# Substitutions in a minibinder against bovine chemerin

The target was bovine retinoic acid receptor responder protein 2, or chemerin, a secreted protein that attracts immune cells. The site comprised one face of a helix and the neighbouring loops and strands, including a stretch near the C-terminus.

Target sequence: MWQLLLPLALGLGTMGLGRAELTTAQHRGLQVALEEFHKHPPVLWAFQVTSVDNAADTLFPAGQFVRLEFKLQQTSCRKKDWRKEDCKVKPNGRKRKCLACIKLDSKDQVLGRMVHCPIQTQVQRELDDAQDAQCSRVERAGEDPHSYYLPGQFAFIKALSP

Starting minibinder, 80 residues: GKAEELLKKYSKKIVDLLKEIGFKYFLDEEQDLLYLISPDKSVMNIIVDGMSAERIVRIIKILAKEAEEDRKEAEEDANQ

Computed backbone of the complex, before any changes:
Amino acid sequence: MWQLLLPLALGLGTMGLGRAELTTAQHRGLQVALEEFHKHPPVLWAFQVTSVDNAADTLFPAGQFVRLEFKLQQTSCRKKDWRKEDCKVKPNGRKRKCLACIKLDSKDQVLGRMVHCPIQTQVQRELDDAQDAQCSRVERAGEDPHSYYLPGQFAFIKALSP
Amino acid sequence: GKAEELLKKYSKKIVDLLKEIGFKYFLDEEQDLLYLISPDKSVMNIIVDGMSAERIVRIIKILAKEAEEDRKEAEEDANQ
Repeated sequence: MWQLLLPLALGLGTMGLGRAELTTAQHRGLQVALEEFHKHPPVLWAFQVTSVDNAADTLFPAGQFVRLEFKLQQTSCRKKDWRKEDCKVKPNGRKRKCLACIKLDSKDQVLGRMVHCPIQTQVQRELDDAQDAQCSRVERAGEDPHSYYLPGQFAFIKALSP
Repeated sequence: GKAEELLKKYSKKIVDLLKEIGFKYFLDEEQDLLYLISPDKSVMNIIVDGMSAERIVRIIKILAKEAEEDRKEAEEDANQ
């Protein structure tokens, strides 16, 4: 039974080069990030993950903290269809480089999130410490009554609280 | 309003910049979160705790540039 859960342990080590072999928490964190990205008003097309360049998750008492670095590329599908796996990546489609920090409780509800998918990477370096501060808030979300994080995303938050 | 009054703690420079670029904003003083709403209704936020006014101004300019690039991308897509 355990070997069915880790049949490619060596493959996981080699799949860090942008394959979609993610833990359950990482997969759910990525889905949260993609949902936030596609809610961004200027996004008209569905984007597909082309690589996961870094993925880490850490268990805390209040839930799972997930940190992801990944790349997106525009597909030929409209953004409402972003969940469809058969949307073809456009070879010259637009590209994004993303950082996401997501905190999920035991019921997979989002306790906090930060998603940033800029077009230009040079400007991203000037934001590094601000992004780190938000990821630290996400990491601490729900851990005690006075360490909470309101839903808000660096640069891409559409406030969806009704 | 209240958000404008709270931002005066940091700098008139910040308020003037936000007005110049057409961003709407509010400050959550409890969490030191400055929320920014671009003209295309994208909502952003930054933690301003421990930041100088000059640092906040630089970050807002970077975010405004990112929002403008997103708007240009959307316009190009709509024209195809």

All structures and outcomes here were predicted by a model, and real binding may differ. Each round was built on and compared with the best design so far, called the baseline. Substitutions always refer to the binder.

## Round 1: Lys24Glu and Glu73Gln

Lys24, on the binder's first strand, had no steady target contact. Glu73, on its third helix, lay against target Arg94 and Ile119 and formed salt bridges with Arg94 and Arg96. The double mutant looked like an improvement in the prediction and became the baseline.

Gln73 kept the packing without the salt bridges, and Glu24 stayed out of contact. Binder Arg58 gained packing against target Glu126, while binder Asp77 lost its hydrogen bond to target Trp45. These contacts did not clearly explain the gain.

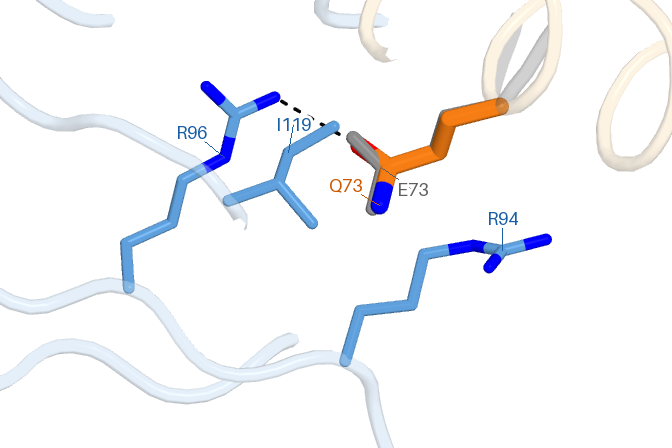
Glu73Gln beside target Arg94, Arg96 and Ile119, with the old side chain gray, the new one orange and target residues blue. In every panel, a dashed line is a polar contact in that particular model; some don't hold up in repeat predictions, and the text doesn't count them.

## Round 2: Ile37Leu and Gln73Glu

Ile37, on the second strand, made no lasting contact, while Gln73 rested against target Arg94 and Ile119. In the model, this pair seemed to hurt binding, and it was dropped.

Leu37 remained off the interface, and Glu73 recovered both salt bridges. Exposed charge pairs may repay little of the cost of shedding water, although Leu37 could also have disturbed the binder's fold.

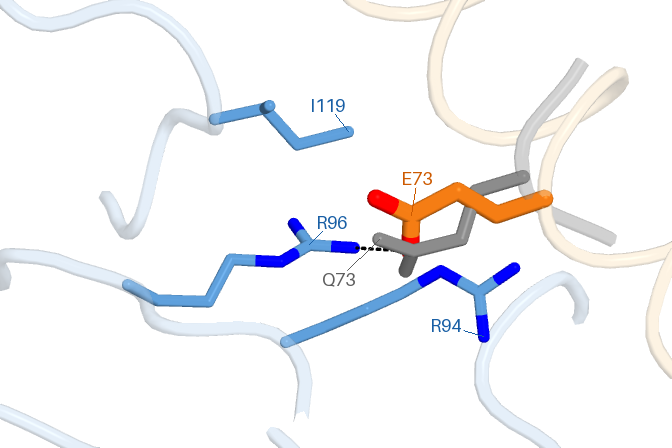
Gln73Glu with target Arg94, Arg96 and Ile119.

## Round 3: Ile47Glu and Arg55Glu

Ile47, on the third strand, sat against target Ala133, Gln134 and Arg137. Arg55, on the third helix, formed a salt bridge with target Asp129. The calculation suggested far poorer binding, so the baseline stood.

The model could not place this variant reliably. Probably a carboxylate suited the isoleucine's packing site poorly, or Glu55 repelled target Asp129, or both.

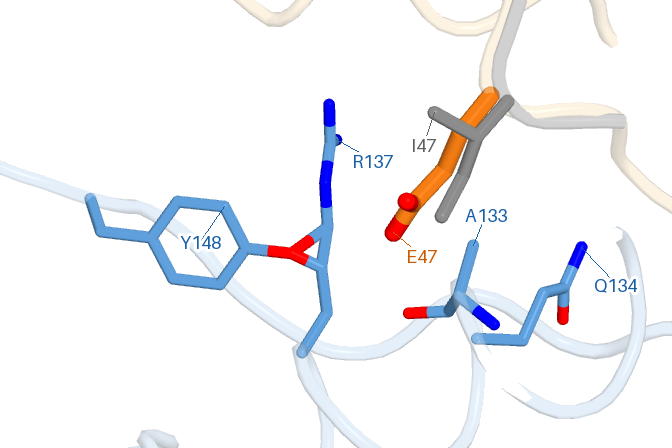
Ile47Glu laid onto the earlier design's pose, with target Ala133, Gln134, Arg137 and Tyr148.

## Round 4: Arg58Gly and Ile59Met

On the third helix, Arg58 packed and paired its charge with target Glu126, while Ile59 only grazed target Glu126, Leu127 and Ala130. As modelled, the substitutions appeared to compromise binding and were not kept.

The binder shifted, Gly58 lost contact, and Met59 settled against target Leu127 and Ala130. Glycine may have destabilised the helix, or the longer methionine may have displaced it.

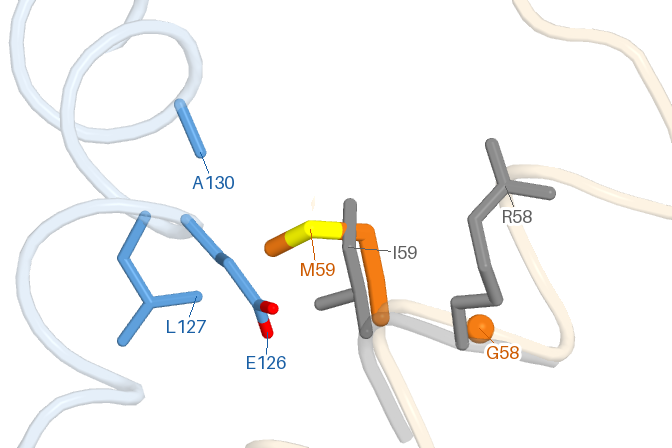
Arg58Gly and Ile59Met with target Glu126, Leu127 and Ala130.

## Round 5: Met44Ala and Met51Lys

Met44, on the third strand, brushed target Ala155, and Met51, in a loop, brushed target Ala130. All told, the variant was predicted to bind about as well as the baseline, which stayed in place.

Lys51 had no steady contact, while binder Ala44, Phe23, Ser42 and Ala67 now met target Phe156. The smaller alanine probably made room for that ring, without a net benefit for the pair.

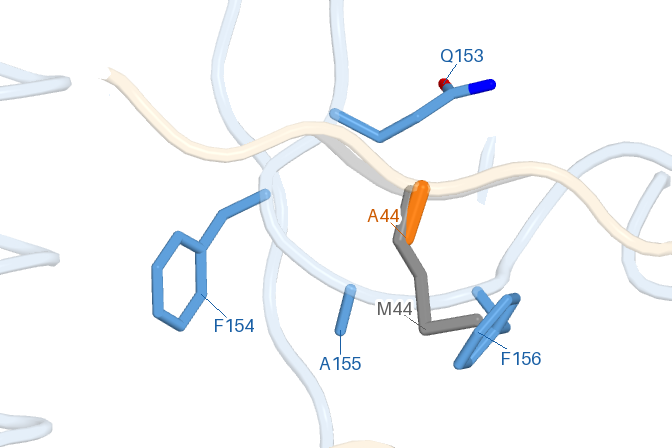
Met44Ala with target Gln153, Phe154, Ala155 and Phe156.

## Round 6: Asp70Thr and Glu76Asp

On the third helix, Asp70 engaged the target through a hydrogen bond to His40, packing against Pro42 and a salt bridge with Arg96. Binder Glu76 paired with target Arg94. With these substitutions, the complex was expected to form about as readily, and the baseline was retained.

Thr70 kept only the proline contact, and Asp76 scarcely reached its arginine. New hydrogen bonds from binder Asn45 to target Gly152 and Gln153 may have helped offset the losses.

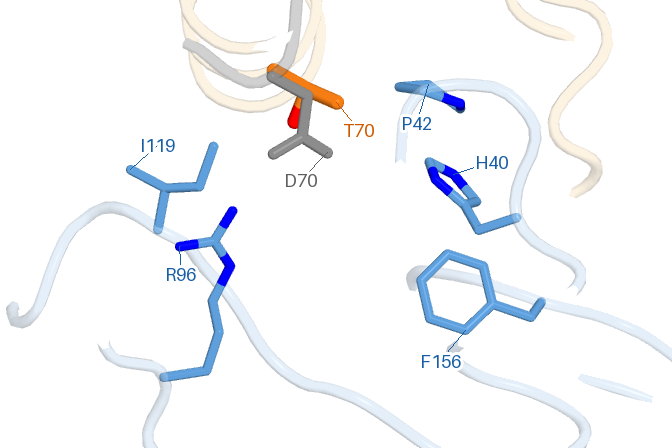
Asp70Thr with target His40, Pro42, Arg96, Ile119 and Phe156.

## Round 7: Asp40Ser and Glu66Val

Asp40, in a binder loop, leaned on target Pro42, and Glu66, on the third helix, hydrogen-bonded to target His116. Frankly, the modelled mutant looked like a large step backward, and it was discarded.

No trustworthy bound arrangement emerged. Valine cannot make that side-chain hydrogen bond and is a poor helix former, which could explain the loss, though Ser40 may have contributed.

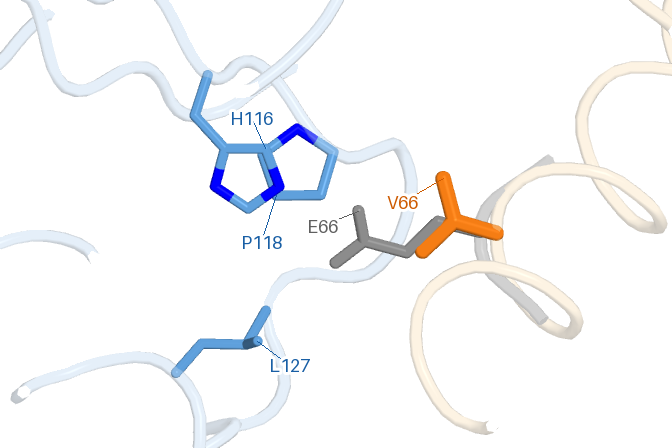
Glu66Val laid onto the earlier design's pose, with target His116, Pro118 and Leu127.

## Round 8: Ile62Met and Glu66Tyr

Ile62 nestled against target Gln124 and Leu127, one helical turn from binder Glu66 and its bond to target His116. In the prediction, this pair seemed to hurt binding badly, so the baseline held.

The binder's placement became uncertain. A flexible methionine and a bulky tyrosine may have fitted poorly where a compact hydrophobe and a carboxylate had been.

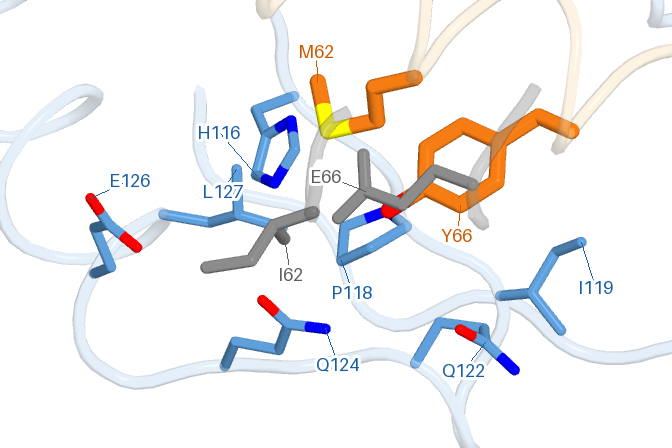
Ile62Met and Glu66Tyr with target residues including His116, Pro118, Ile119, Gln124 and Leu127.

## Round 9: Ile59Phe and Gln73Trp

Ile59 lightly touched the target helix around Leu127, and binder Gln73 lay against target Arg94 and Ile119. Modelling the two aromatics suggested much poorer binding, and neither was carried forward.

There was no dependable complex to inspect. Either ring might have been too large to let the third helix lie against the target.

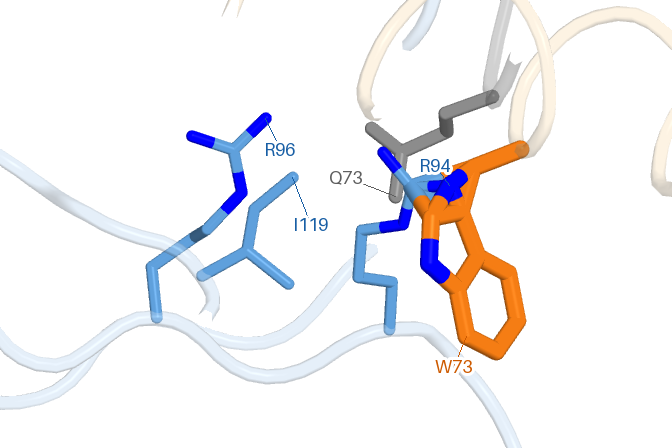
Gln73Trp with target Arg94, Arg96 and Ile119.

## Round 10: Asn45Arg and Met51Ile

Asn45, on the third strand, hydrogen-bonded to target Gln134 and the backbone of target Gln153. Binder Met51 skimmed target Ala130. By the calculation, these substitutions appeared to compromise binding severely and were dropped.

The model found no convincing placement. I suspect arginine was too long for the close hydrogen bonds of asparagine, although its effect was not separated from that of Ile51.

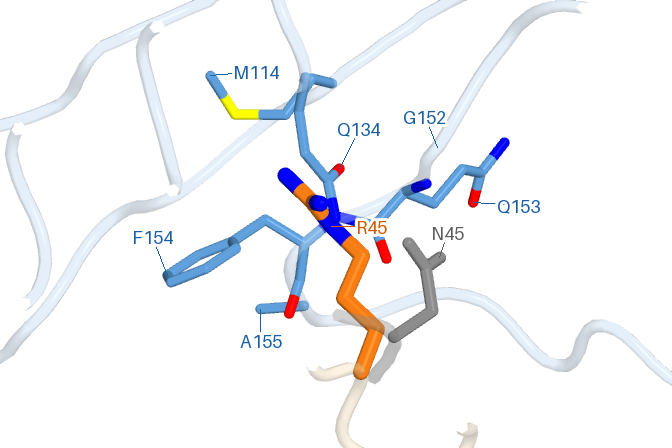
Asn45Arg laid onto the earlier design's pose, with target residues including Gln134, Gly152 and Gln153.

## Round 11: Val43Ile and Gln73Glu

Val43, on the third strand, made backbone hydrogen bonds with target Phe156 and Ile157 and touched target Lys158. Binder Gln73 contacted target Arg94 and Ile119. Overall, the variant was predicted to bind more weakly and was set aside.

Ile43 packed against target Ile157 and Leu160 without the backbone pairing, and Glu73 regained a salt bridge to target Arg96. The lost pairing may have mattered, but the result also echoed round 2, hinting that position 73 preferred glutamine.

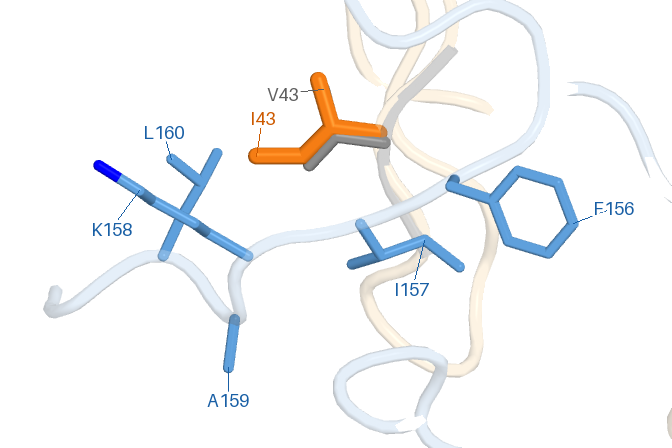
Val43Ile with target Phe156, Ile157, Lys158, Ala159 and Leu160.

## Round 12: Ile47Gln and Arg55Asp

Ile47 rested on target Ala133, Gln134 and Arg137, while binder Arg55 paired with target Asp129. With these substitutions, the complex was expected to form far less readily, leaving the baseline unchanged.

As in round 3, the binder could not be positioned with confidence. Both variants made position 47 polar and put an acid near target Asp129, so lost hydrophobic packing and charge repulsion both remained plausible.

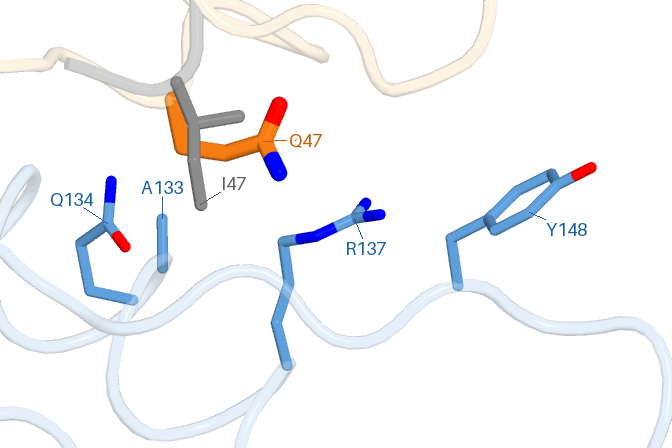
Ile47Gln with target Ala133, Gln134, Arg137 and Tyr148.

## Round 13: Ala74Ile and Ala78Ile

Near the end of the third helix, Ala74 sat against target Pro42 and Ala78 just reached target Leu44. This mutant looked like a major setback in the prediction and was not kept.

Ile74 touched both of those target residues, while Ile78 made no steady contact. Binder Gln73 gained a hydrogen bond to target Arg94, but binder Asp70 lost its bond to target His40. The added bulk may have wedged apart a close fit.

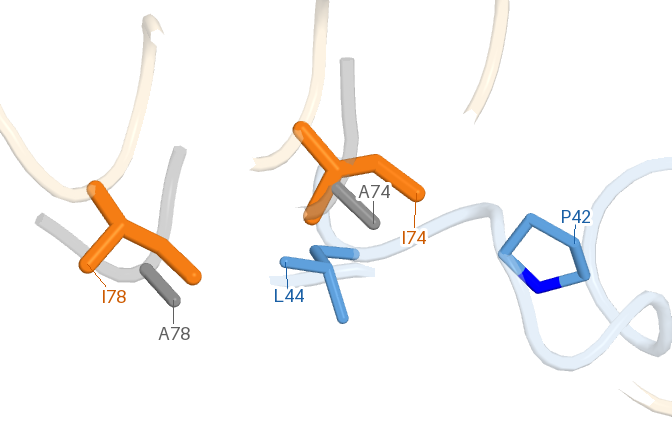
Ala74Ile and Ala78Ile with target Pro42 and Leu44.

## Round 14: Ile46Tyr and Ile62Gln

Ile46, on the third strand, made only glancing contact with target Gln134, whereas Ile62 packed against target Gln124 and Leu127. In the model, the pair seemed to hurt binding greatly, and the baseline stayed.

No reliable complex was obtained. Glutamine may have been too polar beside target Leu127, or tyrosine may have disrupted the binder's own packing.

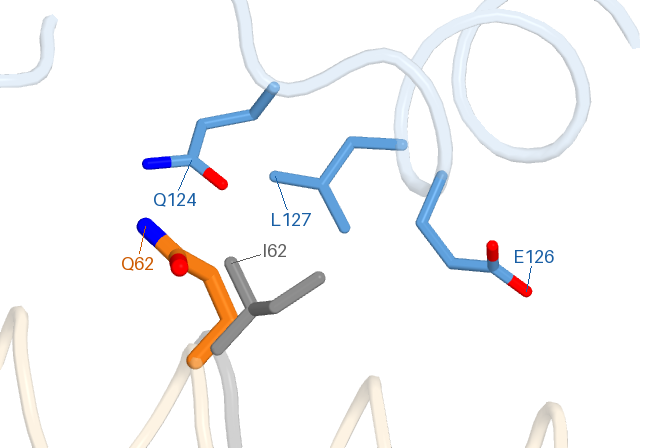
Ile62Gln laid onto the earlier design's pose, with target Gln124, Glu126 and Leu127.

## Round 15: Asp40Val and Glu69Leu

Asp40 lay against target Pro42, and Glu69, on the third helix, hardly reached target Ile119 and Gln120. The calculation suggested better binding, and this variant became the baseline.

Val40 kept the proline contact, and Leu69 packed against target Ile119 and Gln120. The binder shifted, bringing its Ile62 onto target Val123 and moving its Glu66 hydrogen bond from target His116 to the Ile119 backbone. Binder Arg58 let go of target Glu126. Replacing acids with aliphatic side chains probably suited these largely nonpolar patches, but neither substitution was tested alone.

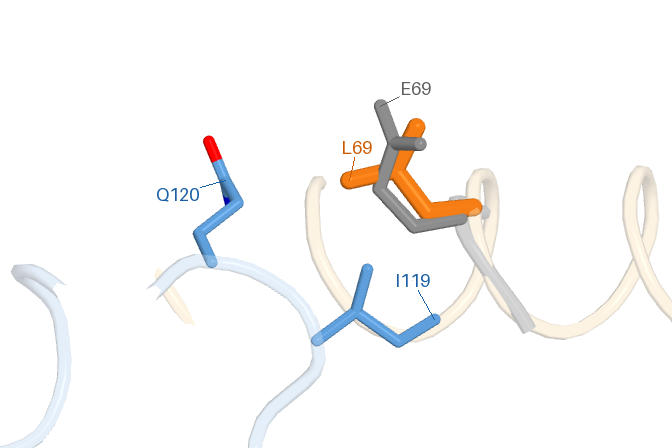
Glu69Leu with target Ile119 and Gln120.

## Round 16: Met44Ser and Arg55Gln

Met44 now grazed target Gln153, while Arg55 paired with target Asp129 and hydrogen-bonded to the backbone of target Glu126. As predicted by the model, the substitutions appeared to compromise binding heavily, and they were discarded.

Neither new residue held a steady contact. The binder moved, and its Arg58 regained the salt bridge to target Glu126 without rescuing the result. Since alanine had been tolerated at position 44, losing Arg55 seemed the likelier cause, though serine could have contributed.

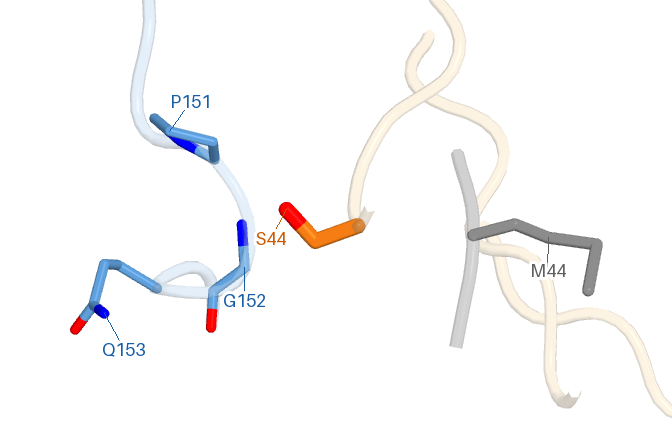
Met44Ser with target Pro151, Gly152 and Gln153.

## The design with Lys24Glu, Asp40Val, Glu69Leu and Glu73Gln

The best design combined the substitutions from rounds 1 and 15. It was predicted to bind far better than the starting design, with a confidently modelled interface.

Final sequence: GKAEELLKKYSKKIVDLLKEIGFEYFLDEEQDLLYLISPVKSVMNIIVDGMSAERIVRIIKILAKEAELDRKQAEEDANQ

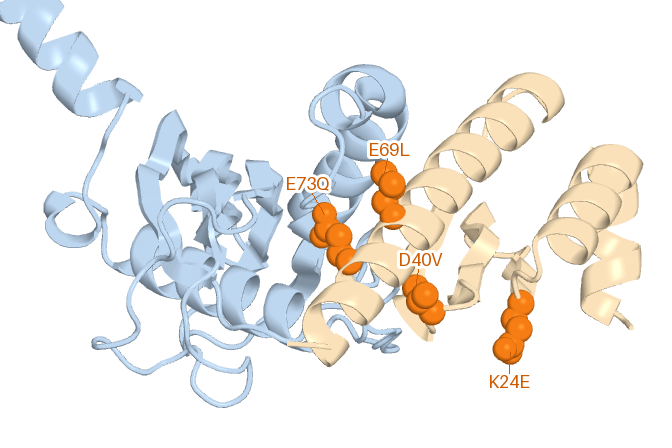
The whole final complex, with the target pale blue, the binder pale orange and the side chains that differ from the start as orange spheres.

## What the target wanted from a binder

The predictions favored a binder that held the target helix with its third strand and third helix. On the strand, that meant a short amide, Asn45, bonding to target Gln134, and a hydrophobe, Ile47, against target Ala133, Gln134 and Arg137. On the helix, it meant a positive Arg55 facing target Asp129, with aliphatic Ile59 and Ile62 against target Leu127.

Along the target's loops, they favored Glu66 for hydrogen bonding and Leu69 for packing at target Ile119 and Gln120, with a neutral Gln73 beside target Arg94. Target Pro42 was best matched by a nonpolar Val40 and a small Ala74. The salt bridges of binder Asp70 and Glu76 appeared replaceable.

Because substitutions came in pairs, these single-position preferences remained inferences. The predictions disfavored variants that removed Arg55 or Glu66, made position 47 or 62 polar, put glycine in the third helix, or added bulk at 45, 59, 73 or 74. Extra salt bridges were no guarantee of better predicted binding, and a close fit of modestly sized side chains seemed to matter more.